User: Which surface of the target, a DUF3846 domain-containing protein from the Bacillus cereus group, does this 89-residue minibinder cover?

Target: MNLQGVMTMSNQIQVITVATGEMPVLRPNWEYSHENMNKAVGGWLEAVRVSETVVLWINEEGQINDLPVNFFLLDSSENPINRIHGNVIFTGLDEAGSTVGLKPEDIELIERRFVNRAGFVHYK

Starting binder: MRRRLPAVPDPDALLDALVDAYRESGRRVDADRLRAFVRQFAELAAAGQRRGRFRLLLETGDLVATVRISRLDDGRYAGEIEWDADADR

Expert: It covers the target strand running from Leu45 to Arg49, a neighboring hydrophobic patch around Trp57 and Leu93, and nearby acidic loops. The binder's second strand pairs with the target strand, while its second helix lies over the patch. All structures and binding outcomes here are predicted, not measured.

User: The first round makes the binder replacements p.Phe54Leu + p.Leu63Val. What happens?

Expert: Phe54, in the pairing strand, rests on target Ala47, and Leu63, in the next strand, grazes target Ile81. The pair is predicted to impair binding. No reliable bound structure emerges, so lost packing from the smaller side chains is only a guess.

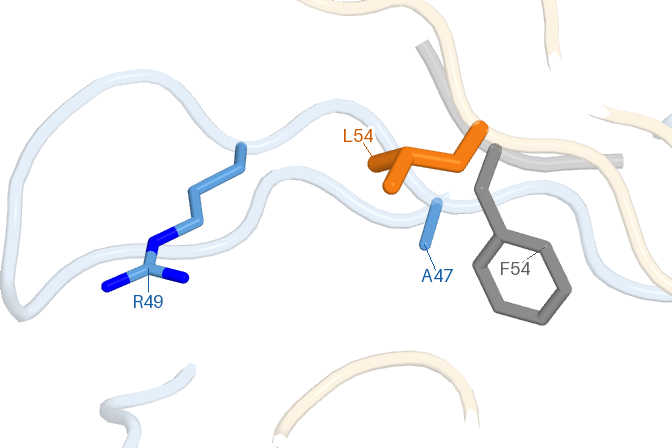
Binder p.Phe54Leu is overlaid on the earlier pose near target Ala47 and Arg49, with old side chains gray, new ones orange and target residues blue. Only one of the repeated predictions is pictured each time, with dashes for its possible hydrogen bonds; the text counts only contacts that most of the models share.

User: What about p.Arg53Ile + p.Thr60Tyr?

Expert: Binder Arg53 forms a salt bridge to target Glu46 and backbone hydrogen bonds with Ala47, while Thr60, in a loop, brushes target Ser76. The predicted effect is negative, and the binder's placement becomes uncertain. Isoleucine cannot form a salt bridge, though the tyrosine may also contribute.

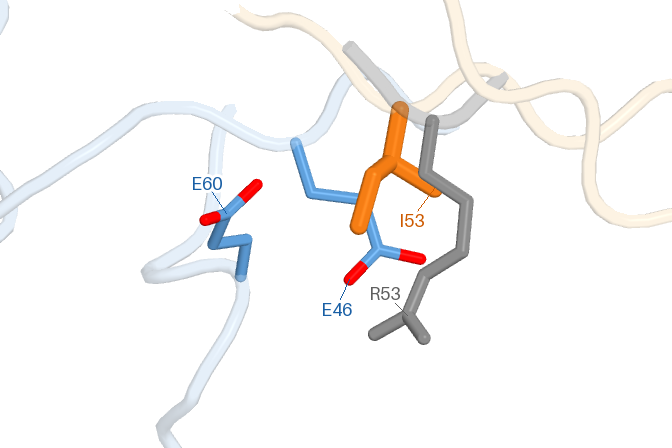
Binder p.Arg53Ile is shown with target Glu46 and Glu60.

User: And p.Arg55Leu alone?

Expert: Arg55, also in the pairing strand, makes a salt bridge to target Glu46, packs against Val48, and hydrogen-bonds to Asn82 and the Ala47 backbone. Leucine is disfavored by the calculation. No dependable complex results, probably because leucine lacks arginine's charge and polar reach.

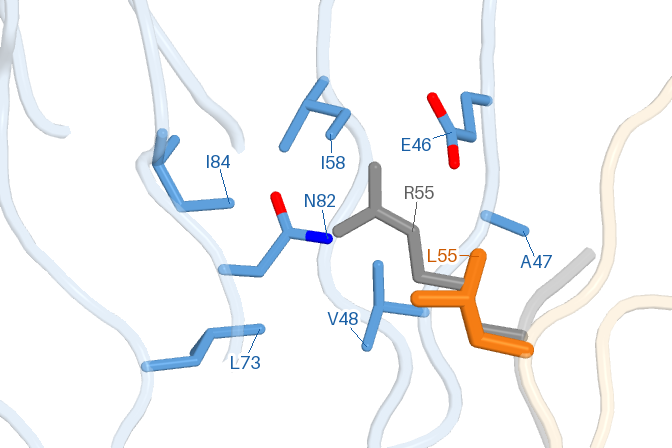
Binder p.Arg55Leu is overlaid on the earlier pose near target Glu46, Val48 and Asn82.

User: How does p.Asp32Gln + p.Arg39Tyr + p.Arg55Thr fare?

Expert: In the binder's helix, Asp32 skims target Arg49 and Arg39 lies against Ala96 and Gly97; Arg55 pairs with target Glu46. The combination is predicted to be damaging, with no clear docking. Losing Arg55 again is a plausible cause, but it is not isolated here.

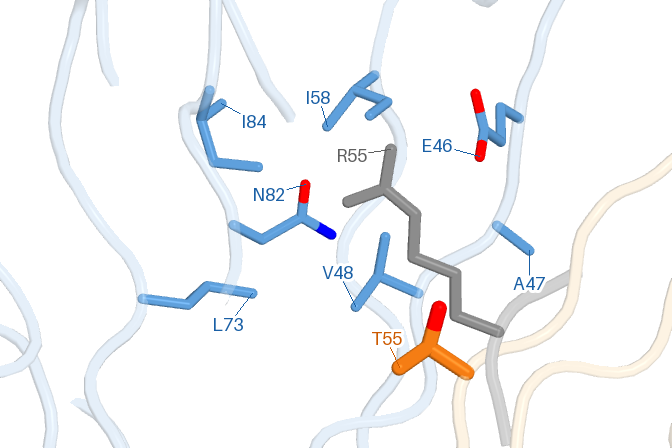
Binder p.Arg55Thr is shown with target Glu46, Val48 and Asn82.

User: What does p.Gln49Glu do?

Expert: Binder Gln49, in the loop before the pairing strand, lies on target Trp44 and hydrogen-bonds to the Leu45 backbone. Glutamate is predicted to impair binding, leaving the complex poorly defined. It has a similar shape but cannot donate a side-chain hydrogen bond, and it likely brings unwelcome negative charge near target Glu60.

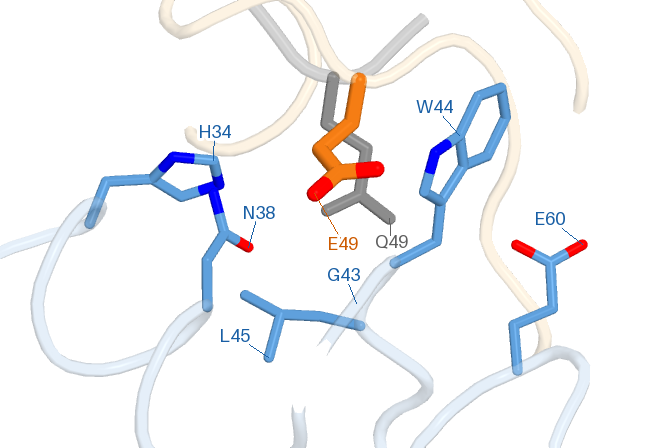
Binder p.Gln49Glu is shown with target Trp44, Leu45 and Glu60.

User: And p.Arg53Glu + p.Thr60Val?

Expert: Binder Arg53 reaches target Glu46 and the Glu60 backbone, and Thr60 only just meets target Ser76. The calculation disfavors this pair and offers no trustworthy arrangement. Charge reversal beside Glu46 probably turns attraction into repulsion, although valine's share is unknown.

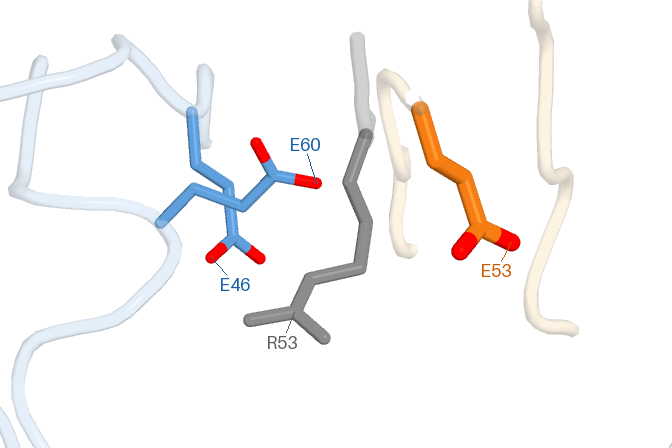
Binder p.Arg53Glu is overlaid on the earlier pose near target Glu46 and Glu60.

User: What comes of p.Phe37Gln + p.Phe54Trp + p.Asp62Asn?

Expert: The binder's helical Phe37 leans on target Arg49, Phe54 covers Ala47, and Asp62 hydrogen-bonds to Ser76 despite sitting near the like-charged Asp75. The predicted effect is negative. With the binding mode unresolved, lost packing at 37 and crowding at 54 are both possible.

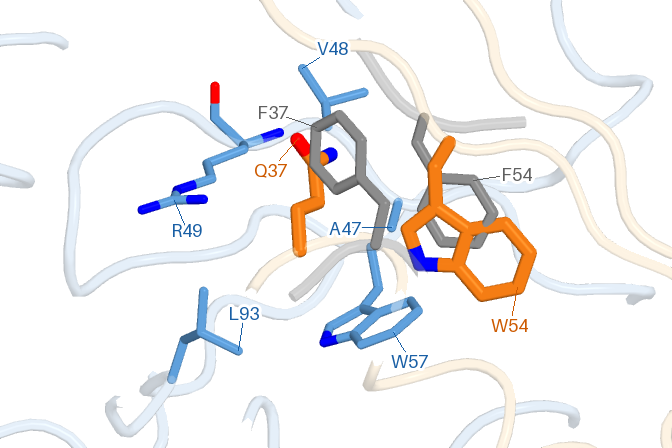
Binder p.Phe37Gln + p.Phe54Trp is shown with target Ala47, Arg49, Trp57 and Leu93.

User: How about p.Phe37Arg + p.Ala47Asp?

Expert: Binder Phe37 contacts target Arg49, and the binder's own Ala47, further along the helix, touches target His34. These replacements are predicted to be damaging, and the binder finds no convincing position. Both put charge into nonpolar contacts, and the new arginine may repel target Arg49.

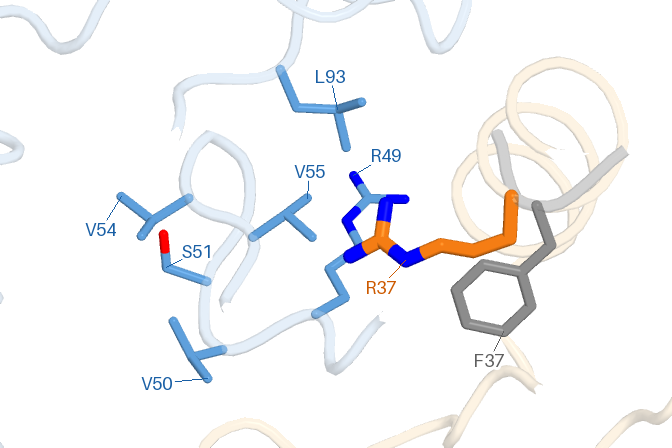
Binder p.Phe37Arg is overlaid on the earlier pose near target Arg49, Val55 and Leu93.

User: And p.Gln40Tyr + p.Phe54Tyr?

Expert: Binder Gln40 extends from the helix onto target Trp57 and Leu93, and Phe54 sits over Ala47. The two tyrosines are predicted to impair binding. The docking is too uncertain to inspect, but either might be too bulky for its site.

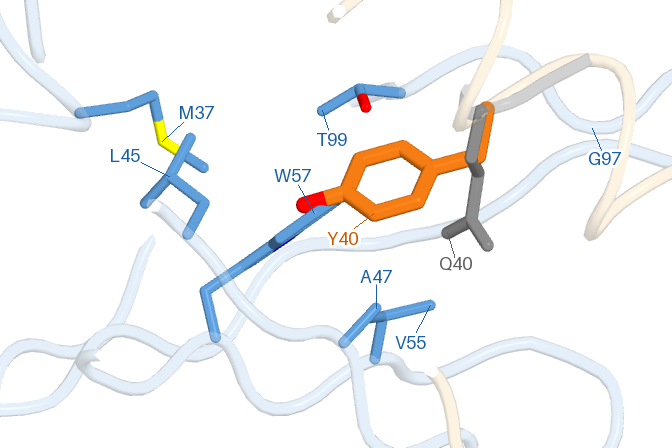
Binder p.Gln40Tyr is overlaid on the earlier pose near target Leu45, Trp57 and Thr99.

User: What about p.Asp32Arg + p.Gly79Ala?

Expert: Binder Asp32 lightly touches target Arg49, while Gly79, in the fourth strand, has no lasting target contact. The pair is predicted to improve binding and becomes the running best. Arg32 still only grazes Arg49, Ala79 stays off the interface, and binder Arg51 stops packing against target Glu60. These contacts do not explain the gain.

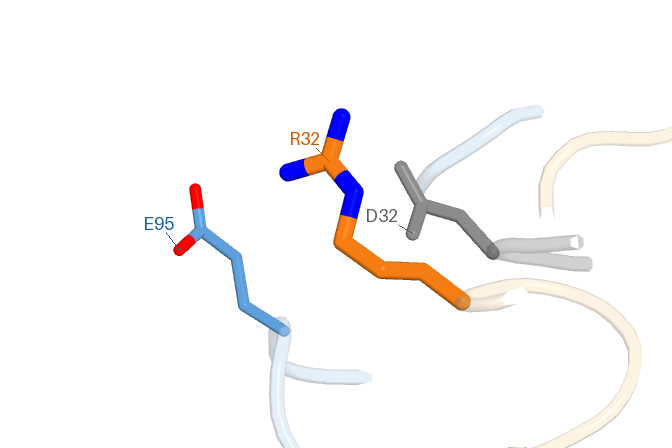
Binder p.Asp32Arg is shown with target Glu95.

User: On that design, what does p.Phe54Val do?

Expert: It replaces the binder ring lying on target Ala47. The predicted effect is strongly negative, with no credible bound model. In this background, the much smaller valine may leave a gap.

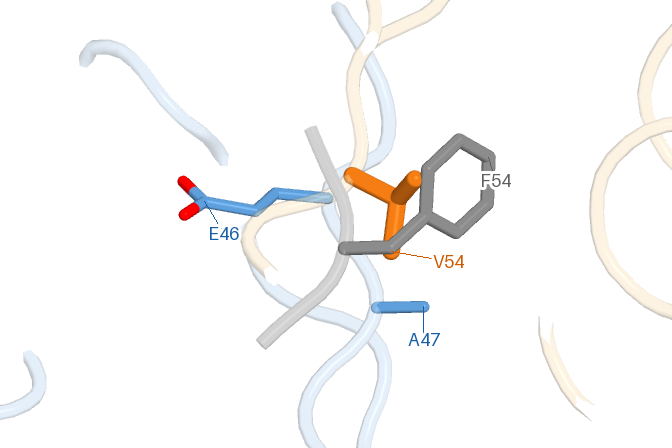
Binder p.Phe54Val is shown with target Glu46 and Ala47.

User: And p.Arg33Val?

Expert: Binder Arg33, in the helix, forms a salt bridge to target Glu52 but also presses against the positively charged Arg49. Valine is predicted to improve binding greatly, giving a new running best. It keeps the packing against Arg49, and relief of the repulsion apparently outweighs the lost salt bridge.

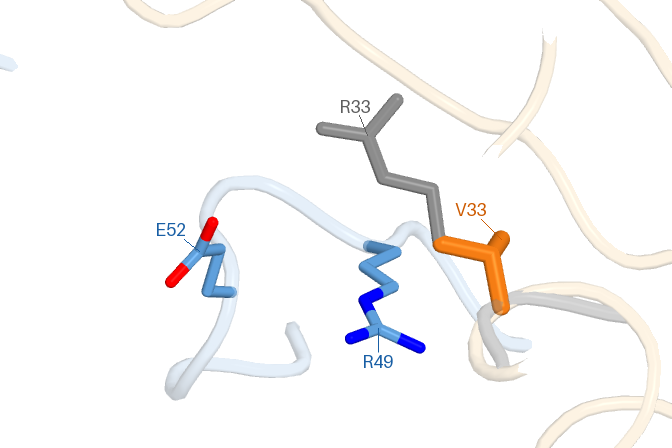
Binder p.Arg33Val is shown with target Arg49 and Glu52.

User: How does p.Gln40Arg fare?

Expert: In the running best, Gln40 rests on target Trp57. Arginine is strongly disfavored by the calculation, which cannot place the binder with confidence. Its broad guanidinium group may fit this site poorly.

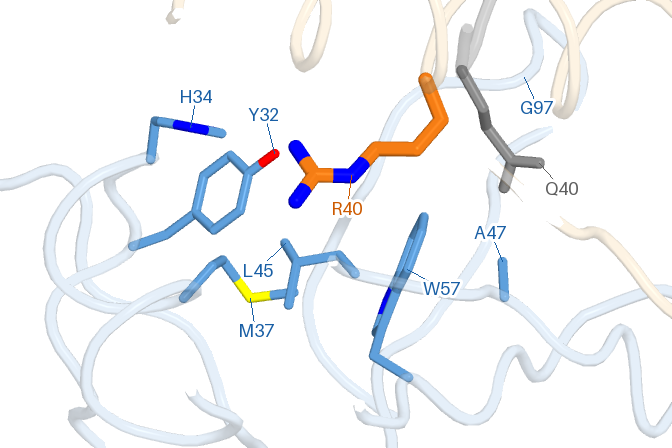
Binder p.Gln40Arg is shown with target Tyr32, Trp57 and Gly97.

User: What about p.Val29Ile + p.Gly52Leu?

Expert: Neither Val29, in a binder loop, nor Gly52, in the pairing strand, consistently touches the target. The pair is predicted to be very damaging. Yet Leu52 packs against target Glu46, and binder Gln40, Leu44 and Gln49 gain contacts with target Leu93, Trp57 and Leu45, respectively. Ile29 remains away from the target. The contacts do not account for the loss.

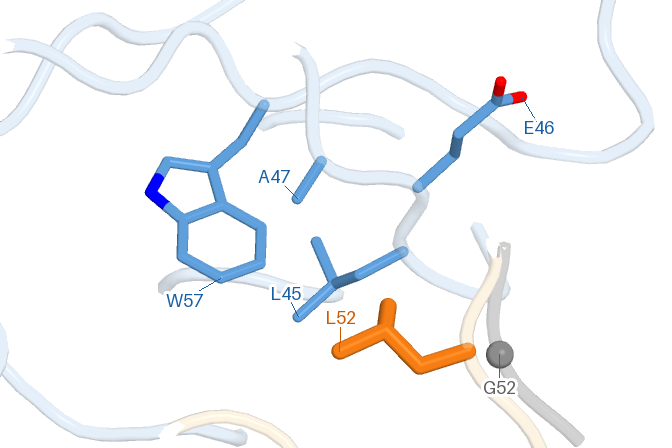
Binder p.Gly52Leu is shown with target Leu45, Glu46 and Trp57.

User: And p.Val29Ile + p.Asp30Ser + p.Phe54Val?

Expert: The binder's loop residues Val29 and Asp30 make no regular target contact, while Phe54 covers target Ala47. The set is predicted to impair binding severely, and no settled complex appears. That matches valine alone at 54, so the loop replacements evidently offer no rescue.

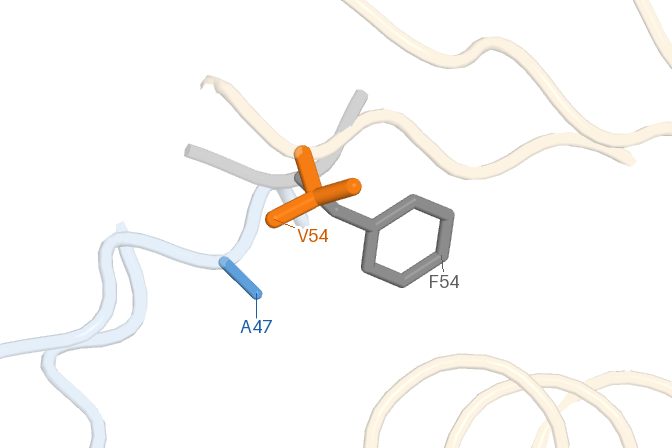
Binder p.Phe54Val is shown with target Ala47.

User: What happens with p.Gly52Leu + p.Phe54Val?

Expert: Binder Gly52 has no persistent target contact, and Phe54 lies on target Ala47. Together the replacements are predicted to be advantageous, and this becomes the running best. Leu52 packs against target Glu46 and Val54 keeps the Ala47 contact. Binder Phe37 gains target Val55 and Leu93, and Arg39 hydrogen-bonds to the Ala96 backbone, while binder Leu44 and Arg51 lose target Leu45 and Trp44, respectively.

Residues two apart in a strand point the same way, so leucine may fill space vacated by the phenylalanine. That could explain why each replacement is disfavored in the rounds lacking the other, although Leu52 is never tested alone.

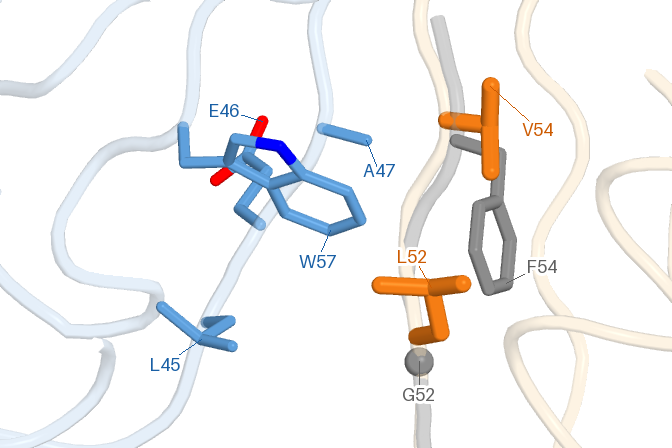
Binder p.Gly52Leu + p.Phe54Val is shown with target Leu45, Glu46, Ala47 and Trp57.

User: How about p.Gln40Lys + p.Arg53Lys + p.Thr60Ile?

Expert: Binder Gln40 now lies on target Trp57 and hydrogen-bonds to Thr99 and the Gly97 backbone. Arg53 pairs with target Glu46, and Thr60 makes a backbone hydrogen bond with Ser76. The calculation favors this set, making it the running best.

Lys40 keeps glutamine's contacts, adding packing against target Leu93 and a hydrogen bond to Tyr32. Lys53 preserves the salt bridge, and Ile60 trades Ser76 for packing against target Arg113. Elsewhere, binder Arg32 and Ala36 meet target Glu95, and Glu43 hydrogen-bonds to His34, while binder Arg39 and Leu44 lose target Ser98 and His34, respectively. Lysine's slim chain and polar tip plausibly suit position 40, but no single replacement can take the credit.

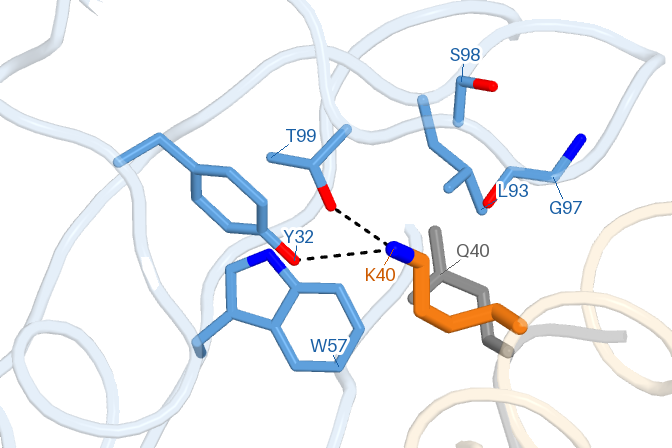
Binder p.Gln40Lys is shown with target Tyr32, Trp57, Leu93, Gly97 and Thr99.

User: And p.Arg32Leu + p.Lys40Ile?

Expert: Binder Arg32 now forms a salt bridge to target Glu95, and Lys40 crosses Trp57 and Leu93 to bond with Tyr32, Gly97 and Thr99. The predicted effect is negative. Leu32 loses touch with the target, and Ile40 merely grazes Trp57, Leu93 and Gly97. Neighboring contacts shift, and binder Glu43 loses its hydrogen bond to target His34. The missing polar interactions probably matter, though the two replacements cannot be separated.

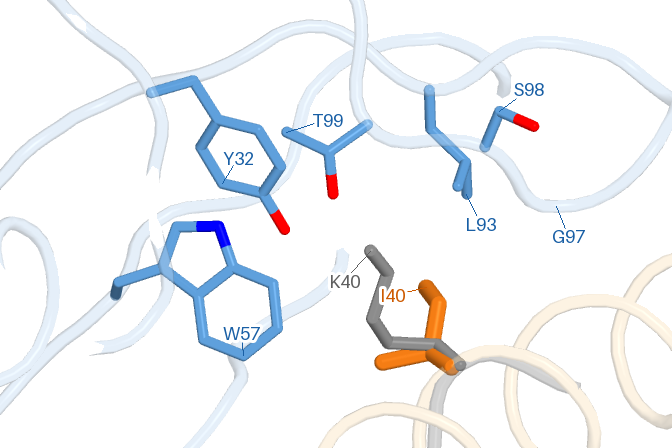
Binder p.Lys40Ile is shown with target Tyr32, Trp57, Leu93, Gly97 and Thr99.

User: Which design is best overall?

Expert: The one carrying p.Asp32Arg + p.Arg33Val + p.Gln40Lys + p.Gly52Leu + p.Arg53Lys + p.Phe54Val + p.Thr60Ile + p.Gly79Ala. It is predicted to bind far better than the starting design, with a confidently modelled interface.

Its sequence: MRRRLPAVPDPDALLDALVDAYRESGRRVDARVLRAFVRKFAELAAAGQRRLKVRLLLEIGDLVATVRISRLDDGRYAAEIEWDADADR

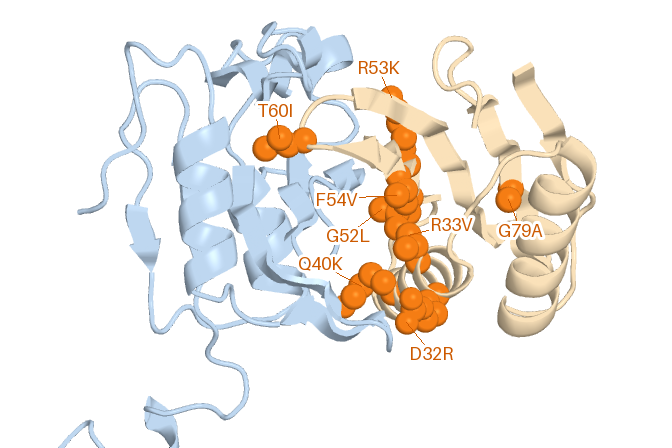
The final complex shows the target in pale blue, the binder in pale orange and side chains differing from the start as orange spheres.

User: So what does this target want from a binder?

Expert: The predictions favor a strand paired with target Ala47 and Arg49, with positive side chains at binder 53 and 55 facing target Glu46, and Gln49 bonding to the target's Leu45 backbone. They favor leucine at 52 and valine at 54 as a pair.

On the binder's helix, they favor a small nonpolar residue at 33 beside target Arg49, phenylalanine at 37 against Val55 and Leu93, and a slender, polar-tipped side chain at 40 crossing Trp57. Arginine at 32 near target Glu95 and isoleucine at 60 near Arg113 appear useful, though neither is tested alone.

They disfavor arginine at binder 33 or 40, glutamate at 49, losing the positive charge at 53 or 55, and shrinking 54 without filling 52.